Side-chain changes in a minibinder against a Clonostachys SRPBCC domain-containing protein

The site on this SRPBCC domain-containing protein from Clonostachys poses a problem of mixed chemistry. It is formed largely by β-strands on which aromatic and aliphatic side chains lie among serines and threonines, with charged groups and loops close by. A binder has to cover the nonpolar surface while leaving the polar groups either a partner or access to water.

Target sequence: MGQAYSLFTKIEIDAPPDIVRSVLLDFERHKNWHGTYVFKCLDPKIKPIDLKPGDKLDMEIRGYTFMGYPYPFRFQPTIRENIPELLEWNGGPRMIFNGTHSFIFSYSRENPGGTTFIQSEAFTGLLAFLVGQNWAFGRQSLGHFQALSQDLKTAAEQQANGLGAGVS

Starting minibinder, 78 residues: MRFEELSPELRRELEEAVEEYLRRKYGLIPGNQRPEVKSSPNGVYEVFVHVTSPSGEEYLARAIVFPDGEIYVVLRRR

Predicted starting complex, target first:
């Protein structure tokens, strides 16, 4: 069972990888440009840029629905890597539904000076099949990745142009 | 679990393309283990290659191969 064992998105962002990464890691300003994911460091004394393998996040994903009602998904993943090329974490109930999420910040070949931003999630556990695209959860998950990527693109490109990412 | 199986020809092409990419762009030499290849429903492939740098550092290279043929690599030190 299970047609999907990973979800992937890729987009081109007209901003340098360090800008894209810095916008993503500015968790306090995140609500200014994206409404689905809420990221916090579990230890409030740790700045996101300083997250190390083993540190934990307190995450909420607010875009899931069940029978038309909002159903936020909250968990505390553990950082696997935080380097200029990769932000990665792992979380979820291990035997039931566990995911490893990667954000990859690669130099764009298509647009010099820009970023190819890749988002991936590898799913395991008894319920991992639910990320298949025949299931609402899987379709919503892919949609959340796509929305985050698109919102990050807009925010990072505005910051690179000196216009800022905020709304007033 | 039932997913369209990776043909032997496609698997070999992916392995060769990724190994050549790692050598050319990163200077990394594949080890003797055969690469692991995973597919996804939207035509993205992951190829995992055990590699060694010229200075002897060992990595697991995760290559993501998109349908447009572009290869993106994430290295994990072993």
């Amino acid at each position: 069972m299970g047609q999907a064992y990973s979800l992937f998105t890729k987009i081109e962002i007209d901003a340098p990888p360090d800008i894209v990464r810095s916008v993503l890691l500015d968790f306090e300003r995140h609500k200014n440009w994206h409404g689905t994911y809420v990221f916090k460091c579990l230890d409030p004394k740790i700045k996101p840029i300083d997250l190390k393998p083993g540190d934990k996040l307190d995450m909420e994903i607010r875009g899931y629905t069940f029978m038309g009602y909002p159903y936020p998904f909250r968990f505390q993943p553990t950082i696997r890597e935080n380097i200029p090329e990769l932000l990665e974490w792992n979380g979820g109930p291990r035997m039931i539904f566990n995911g490893t999420h990667s954000f990859i910040f690669s130099y764009s070949r298509e647009n010099p000076g820009g970023t190819t931003f890749i988002q991936s999630e590898a799913f395991t556990g008894l319920l991992a099949f639910l990320v298949g695209q025949n299931w609402a959860f899987g379709r919503q998950s892919l949609g959340h990745f796509q929305a985050l990527s698109q919102d990050l693109k807009t925010a990072a490109e505005q910051q690179a142009n000196g216009l800022g990412a905020g709304v007033s | 679990m039932r997913f369209e199986e990776l043909s032997p020809e496609l698997r070999r092409e992916l392995e060769e393309a990724v190994e050549e990419y790692l050598r050319r762009k990163y200077g990394l030499i594949p080890g003797n283990q055969r690469p692991e290849v995973k597919s996804s429903p939207n035509g993205v492939y992951e190829v995992f290659v055990h590699v060694t740098s010229p200075s002897g550092e060992e990595y697991l290279a995760r290559a993501i191969v998109f349908p447009d043929g572009e290869i993106y690599v994430v290295l994990r030190r072993r």

Every structure and binding outcome described here is a computational prediction, not a measurement.

In the starting design, binder strands 2, 3 and 4 supply most of the contacts, assisted by loops and helix 1. Each step makes a change to the baseline, meaning the best design so far, and is judged against it. Changed residues always belong to the binder.

1. V74E, in strand 4, lowers predicted affinity. The valine rests against target L86 and I104, whereas the glutamate loses both contacts and lies near target E88. The likely cost is the exchange of nonpolar packing for repulsion between carboxylates. Elsewhere, binder F66 gains contact with target T9, and binder R62 loses its hydrogen bond to target S102. Valine is kept.

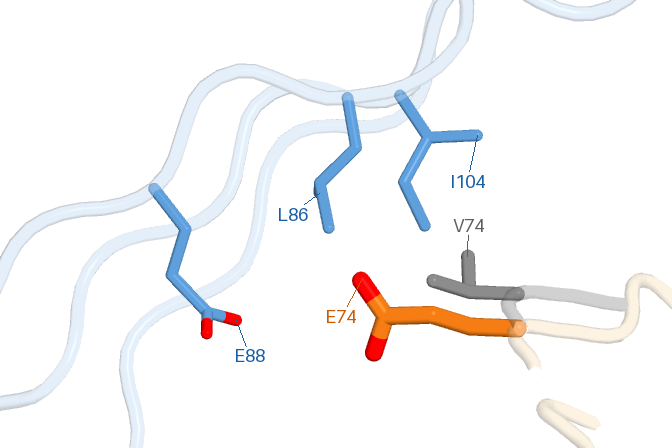
V74E, with the old side chain in gray, the new one in orange, and target L86, E88 and I104 in blue. Only one of the repeated predictions is pictured each time, with dashes for its possible hydrogen bonds; the text goes by what most predictions agree on, which may be fewer bonds.

2. With F66Y, in strand 3, the modelled interface deteriorates. Phenylalanine lies against target K10 and I118, but tyrosine retains only K10. The salt bridges from binder D68 to target K10 and from binder R76 to target E88 also disappear. The added hydroxyl may prevent the ring from settling against I118, and the change is dropped.

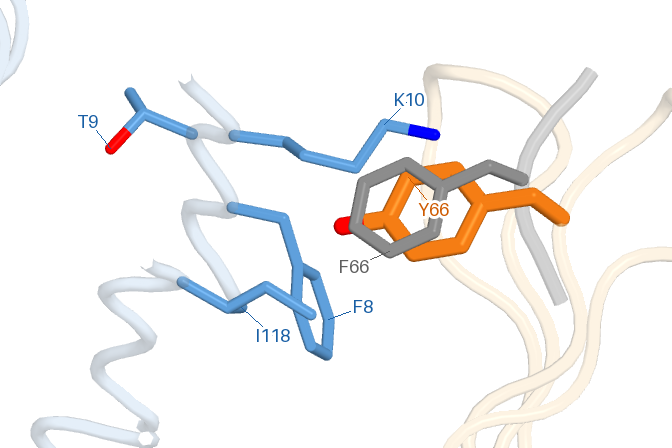
F66Y, with target F8, T9, K10 and I118.

3. E46W, in strand 2, gives weaker predicted binding. The glutamate lies against the ring of target F8, while the tryptophan cannot be placed reliably. Its bulk may be hard to accommodate, but there are no dependable new contacts to explain the result. The baseline stands.

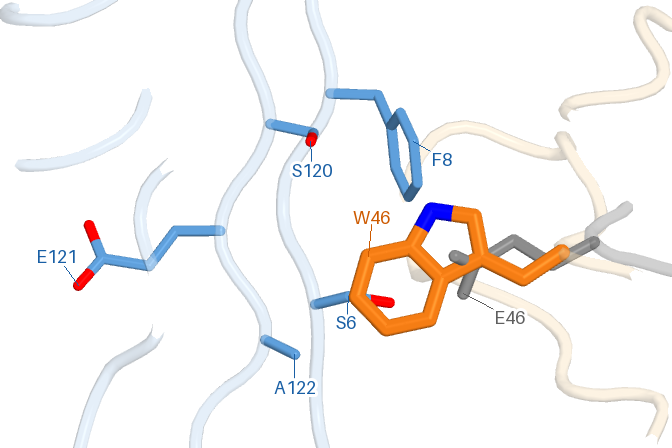
E46W, with target S6, F8, S120, E121 and A122.

4. Predicted affinity is far lower after Y72P, in strand 4. The tyrosine fits against target K10, S106, R109, T116 and I118, and the proline variant has no trustworthy modelled arrangement. Proline removes the aromatic ring and also lacks the backbone NH used in strand pairing, so both packing and local structure may suffer. Tyrosine stays.

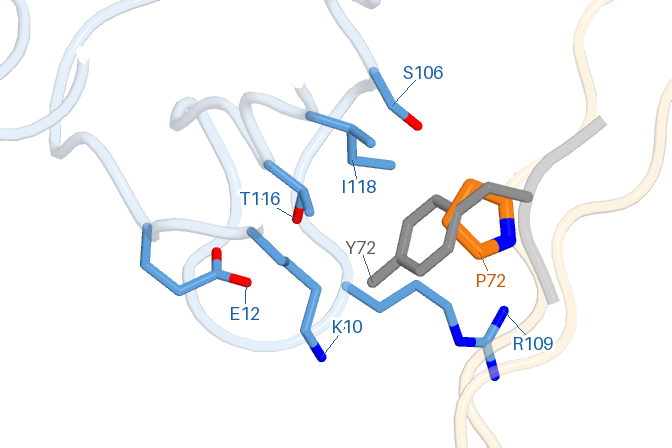
Y72P, with target K10, E12, S106, R109, T116 and I118.

5. R76E, in strand 4, weakens predicted binding. The arginine forms a salt bridge with target E88, although it also lies near the positive charge of target R80. Glutamate finds no lasting partner, and binder R62 loses its hydrogen bond to target S120. A negative charge may be unwelcome in the vicinity of E88. The change is not retained.

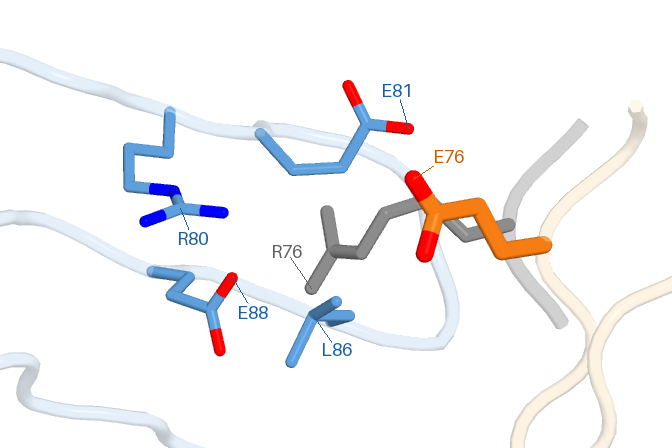
R76E, with target R80, E81, L86 and E88.

6. R76W, at the same position, makes the modelled interface deteriorate. Tryptophan gives up the salt bridge to target E88 and leans on target L86 instead. The new contact apparently does not make a bulky, rigid ring a good substitute here. The starting design remains the baseline.

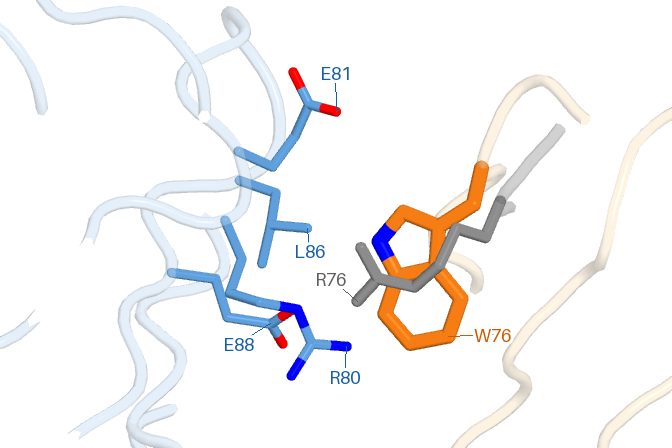
R76W, with target R80, E81, L86 and E88.

7. With R62W, in strand 3, predicted affinity is higher. Arginine donates hydrogen bonds to target S102 and S120, whereas tryptophan lies across target F8, S102 and I104. Covering this largely nonpolar patch with an indole plausibly contributes more than hydrogen bonds to serines, for which water competes. R62W enters the baseline.

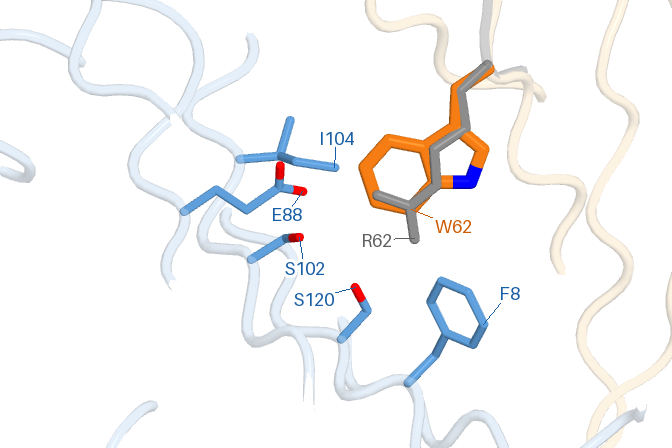
R62W, with target F8, E88, S102, I104 and S120.

8. Y72R, in strand 4, makes predicted binding much weaker. Arginine preserves the contacts with target R109, T116 and I118 and adds a hydrogen bond to T116. However, it loses those with target K10 and S106 and brings a positive charge close to R109. Together with the proline result, this suggests that the position needs the broad, uncharged surface of a ring. Tyrosine is kept.

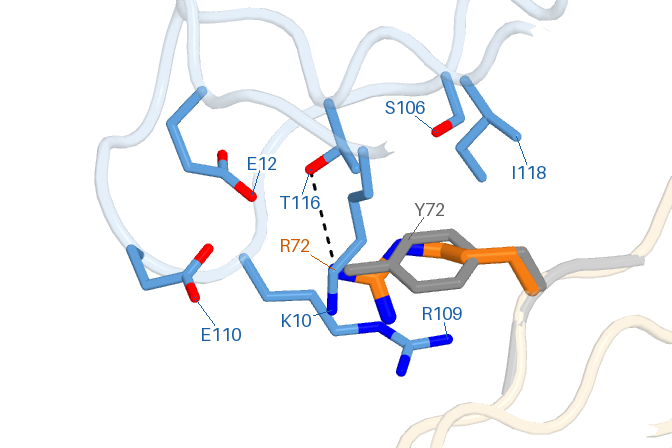
Y72R, with target K10, E12, S106, R109, E110, T116 and I118.

9. The modelled interface deteriorates with V74F, in strand 4. In the current baseline the valine sits against target I104, while phenylalanine loses that contact and only grazes target E85. Since glutamate also fares poorly here, the position appears to prefer a side chain that is compact as well as nonpolar. Valine stays.

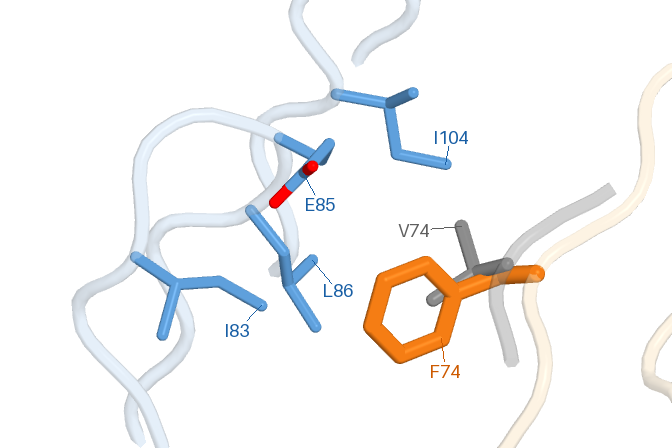
V74F, with target I83, E85, L86 and I104.

10. W62S, in strand 3, lowers predicted affinity sharply. The tryptophan's packing against target F8, S102 and I104 is lost, and serine makes no persistent contact with the target. It is probably too short either to cover the patch as tryptophan does or to reach the hydroxyls as arginine did. W62 is retained.

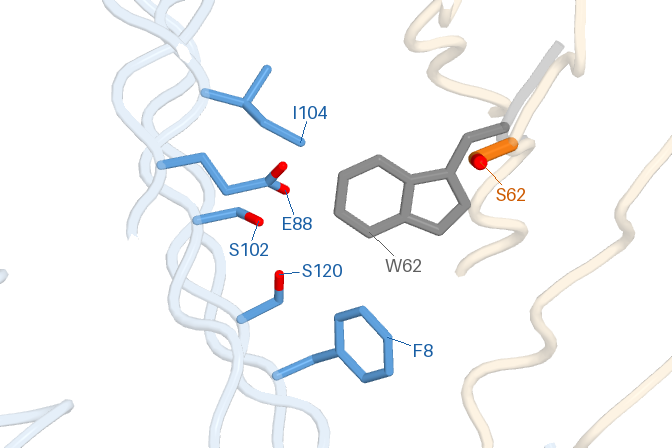
W62S, with target F8, E88, S102, I104 and S120.

11. After I64G, in strand 3, predicted binding is far weaker. Isoleucine presses against target F8, and glycine has no side chain with which to do so. Binder F66 now contacts F8, while binder W62 loses contact with target S102. The neighbors seem to rearrange around a gap without making up for it, and glycine may also loosen the strand. The baseline is unchanged.

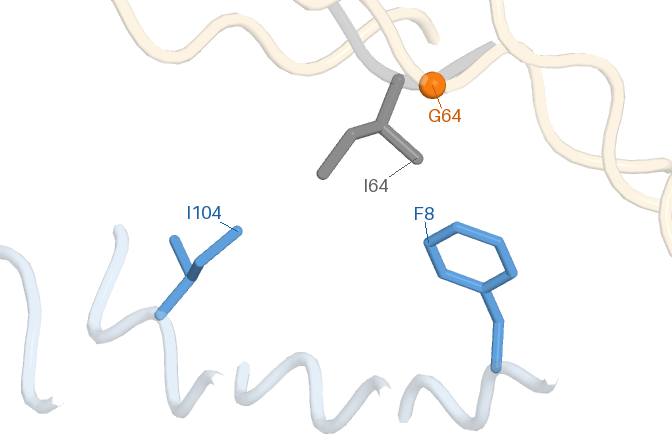
I64G, with target F8 and I104.

12. With P41V, in a binder loop, the modelled interface improves. Proline only brushes target Y5, S6 and L7. Valine nestles against target Y5, L7, V131 and G132, and its backbone forms a hydrogen bond with the backbone of target S6. Replacing proline frees a backbone NH and supplies a branched nonpolar side chain, and either or both could account for the gain. P41V joins R62W in the baseline.

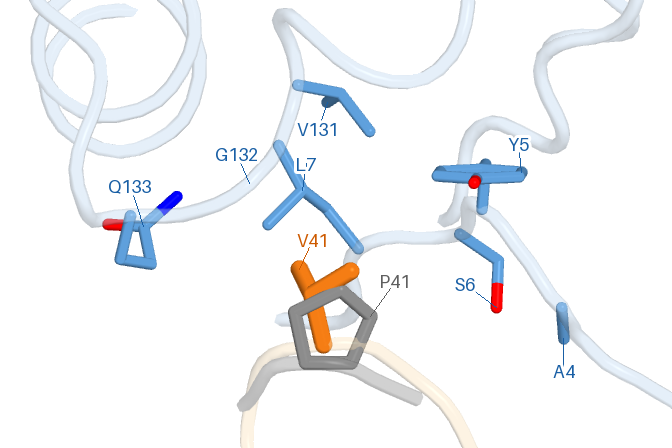
P41V, with target A4, Y5, S6, L7, V131, G132 and Q133.

13. F66D, in strand 3, causes the modelled interface to deteriorate severely. Aspartate forms a salt bridge with target K10 in place of the ring's packing against K10 and I118. The binder shifts on the target: its S40 loses contact with target F8, and its V41 loses both the backbone bond to target S6 and the contact with target L7. As with tyrosine, the loss of I118 suggests that nonpolar coverage matters here, and an ion pair does not appear to replace it. Phenylalanine is kept.

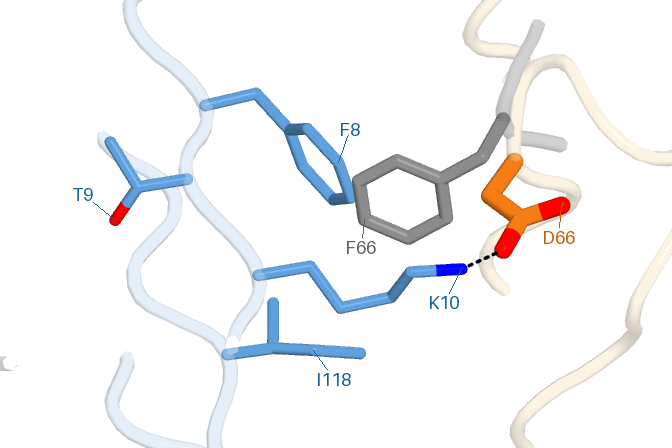
F66D, with target F8, T9, K10 and I118.

14. Y21F, in helix 1, leaves predicted affinity about the same. Removing the hydroxyl eliminates a hydrogen bond to target R109, which the remaining ring scarcely reaches. That bond seems to contribute little, perhaps because binder E70, I71 and Y72 also engage R109. The baseline keeps tyrosine.

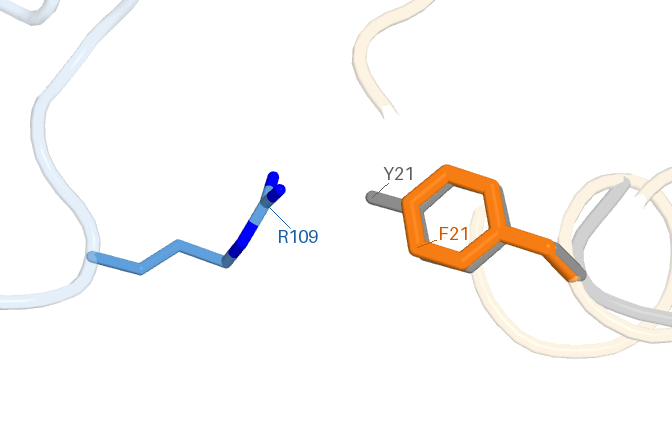
Y21F, with target R109.

15. Predicted binding is essentially unchanged by K38N, in strand 1. Lysine has only glancing contact with target G2 and A4, and asparagine has similarly slight contact with target M1. The position probably lies too far toward the rim for this exchange to matter. Lysine stays.

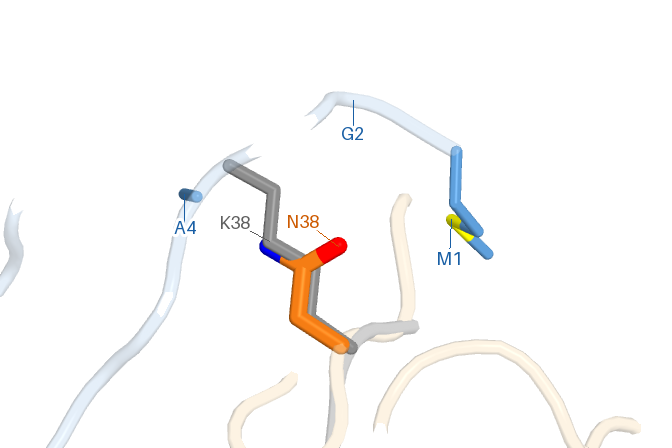
K38N, with target M1, G2 and A4.

16. With R76L, in strand 4, predicted affinity holds roughly level. The salt bridge to target E88 is lost and leucine only skims target L86, but binder V74 regains its contact with L86. That packing may offset the loss. The salt bridge thus appears dispensable, and the glutamate and tryptophan results may owe more to charge and bulk, although they come from an earlier baseline. Arginine is retained.

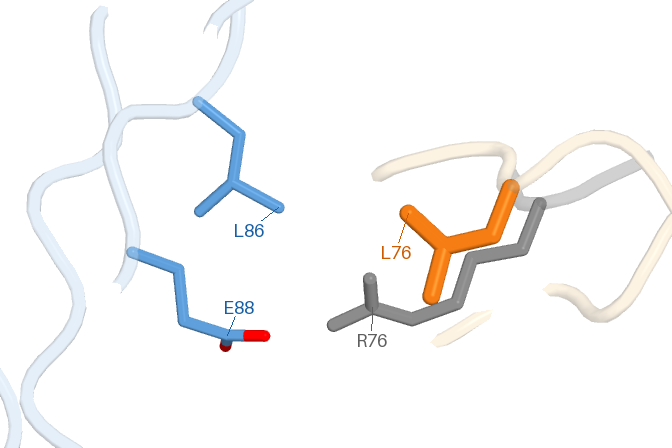
R76L, with target L86 and E88.

The best design overall carries R62W and P41V. Its predicted binding is much stronger than that of the starting design, and its interface is modelled with confidence.

Final sequence: MRFEELSPELRRELEEAVEEYLRRKYGLIPGNQRPEVKSSVNGVYEVFVHVTSPSGEEYLAWAIVFPDGEIYVVLRRR

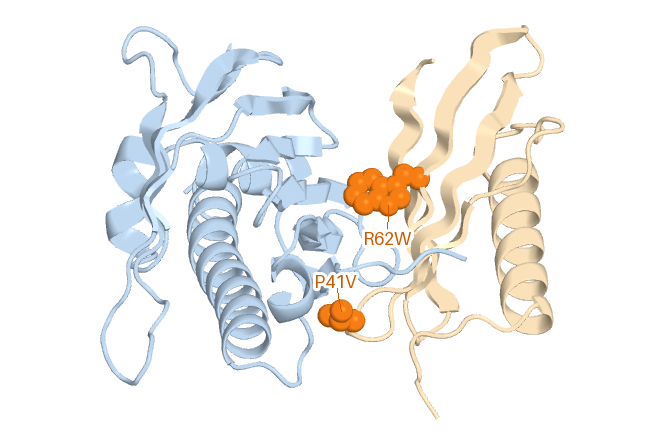
The whole final complex, with the target in pale blue, the binder in pale orange, and the side chains introduced by P41V and R62W as orange spheres.

The predictions favor a binder that covers the target's strands with well-fitted aromatic and aliphatic side chains. Tryptophan at binder position 62 and isoleucine at 64 cover target F8, while a compact valine at 74 joins the tryptophan against target I104. Phenylalanine at 66 and tyrosine at 72 cover the region around target K10 and I118. In the loop, valine is preferred to proline at 41, where it combines nonpolar packing with a backbone hydrogen bond to target S6.

Around this core, binder D68, E70 and R76 pair with target K10, R109 and E88, respectively, although the roles of D68 and E70 are not tested directly. The models tolerate leucine at binder position 76, phenylalanine at 21 and asparagine at 38. They disfavor very small residues at 62 and 64, a hydroxyl or carboxylate at 66, proline or arginine at 72, glutamate at 74 and 76, and bulky rings at 46, 74 and 76.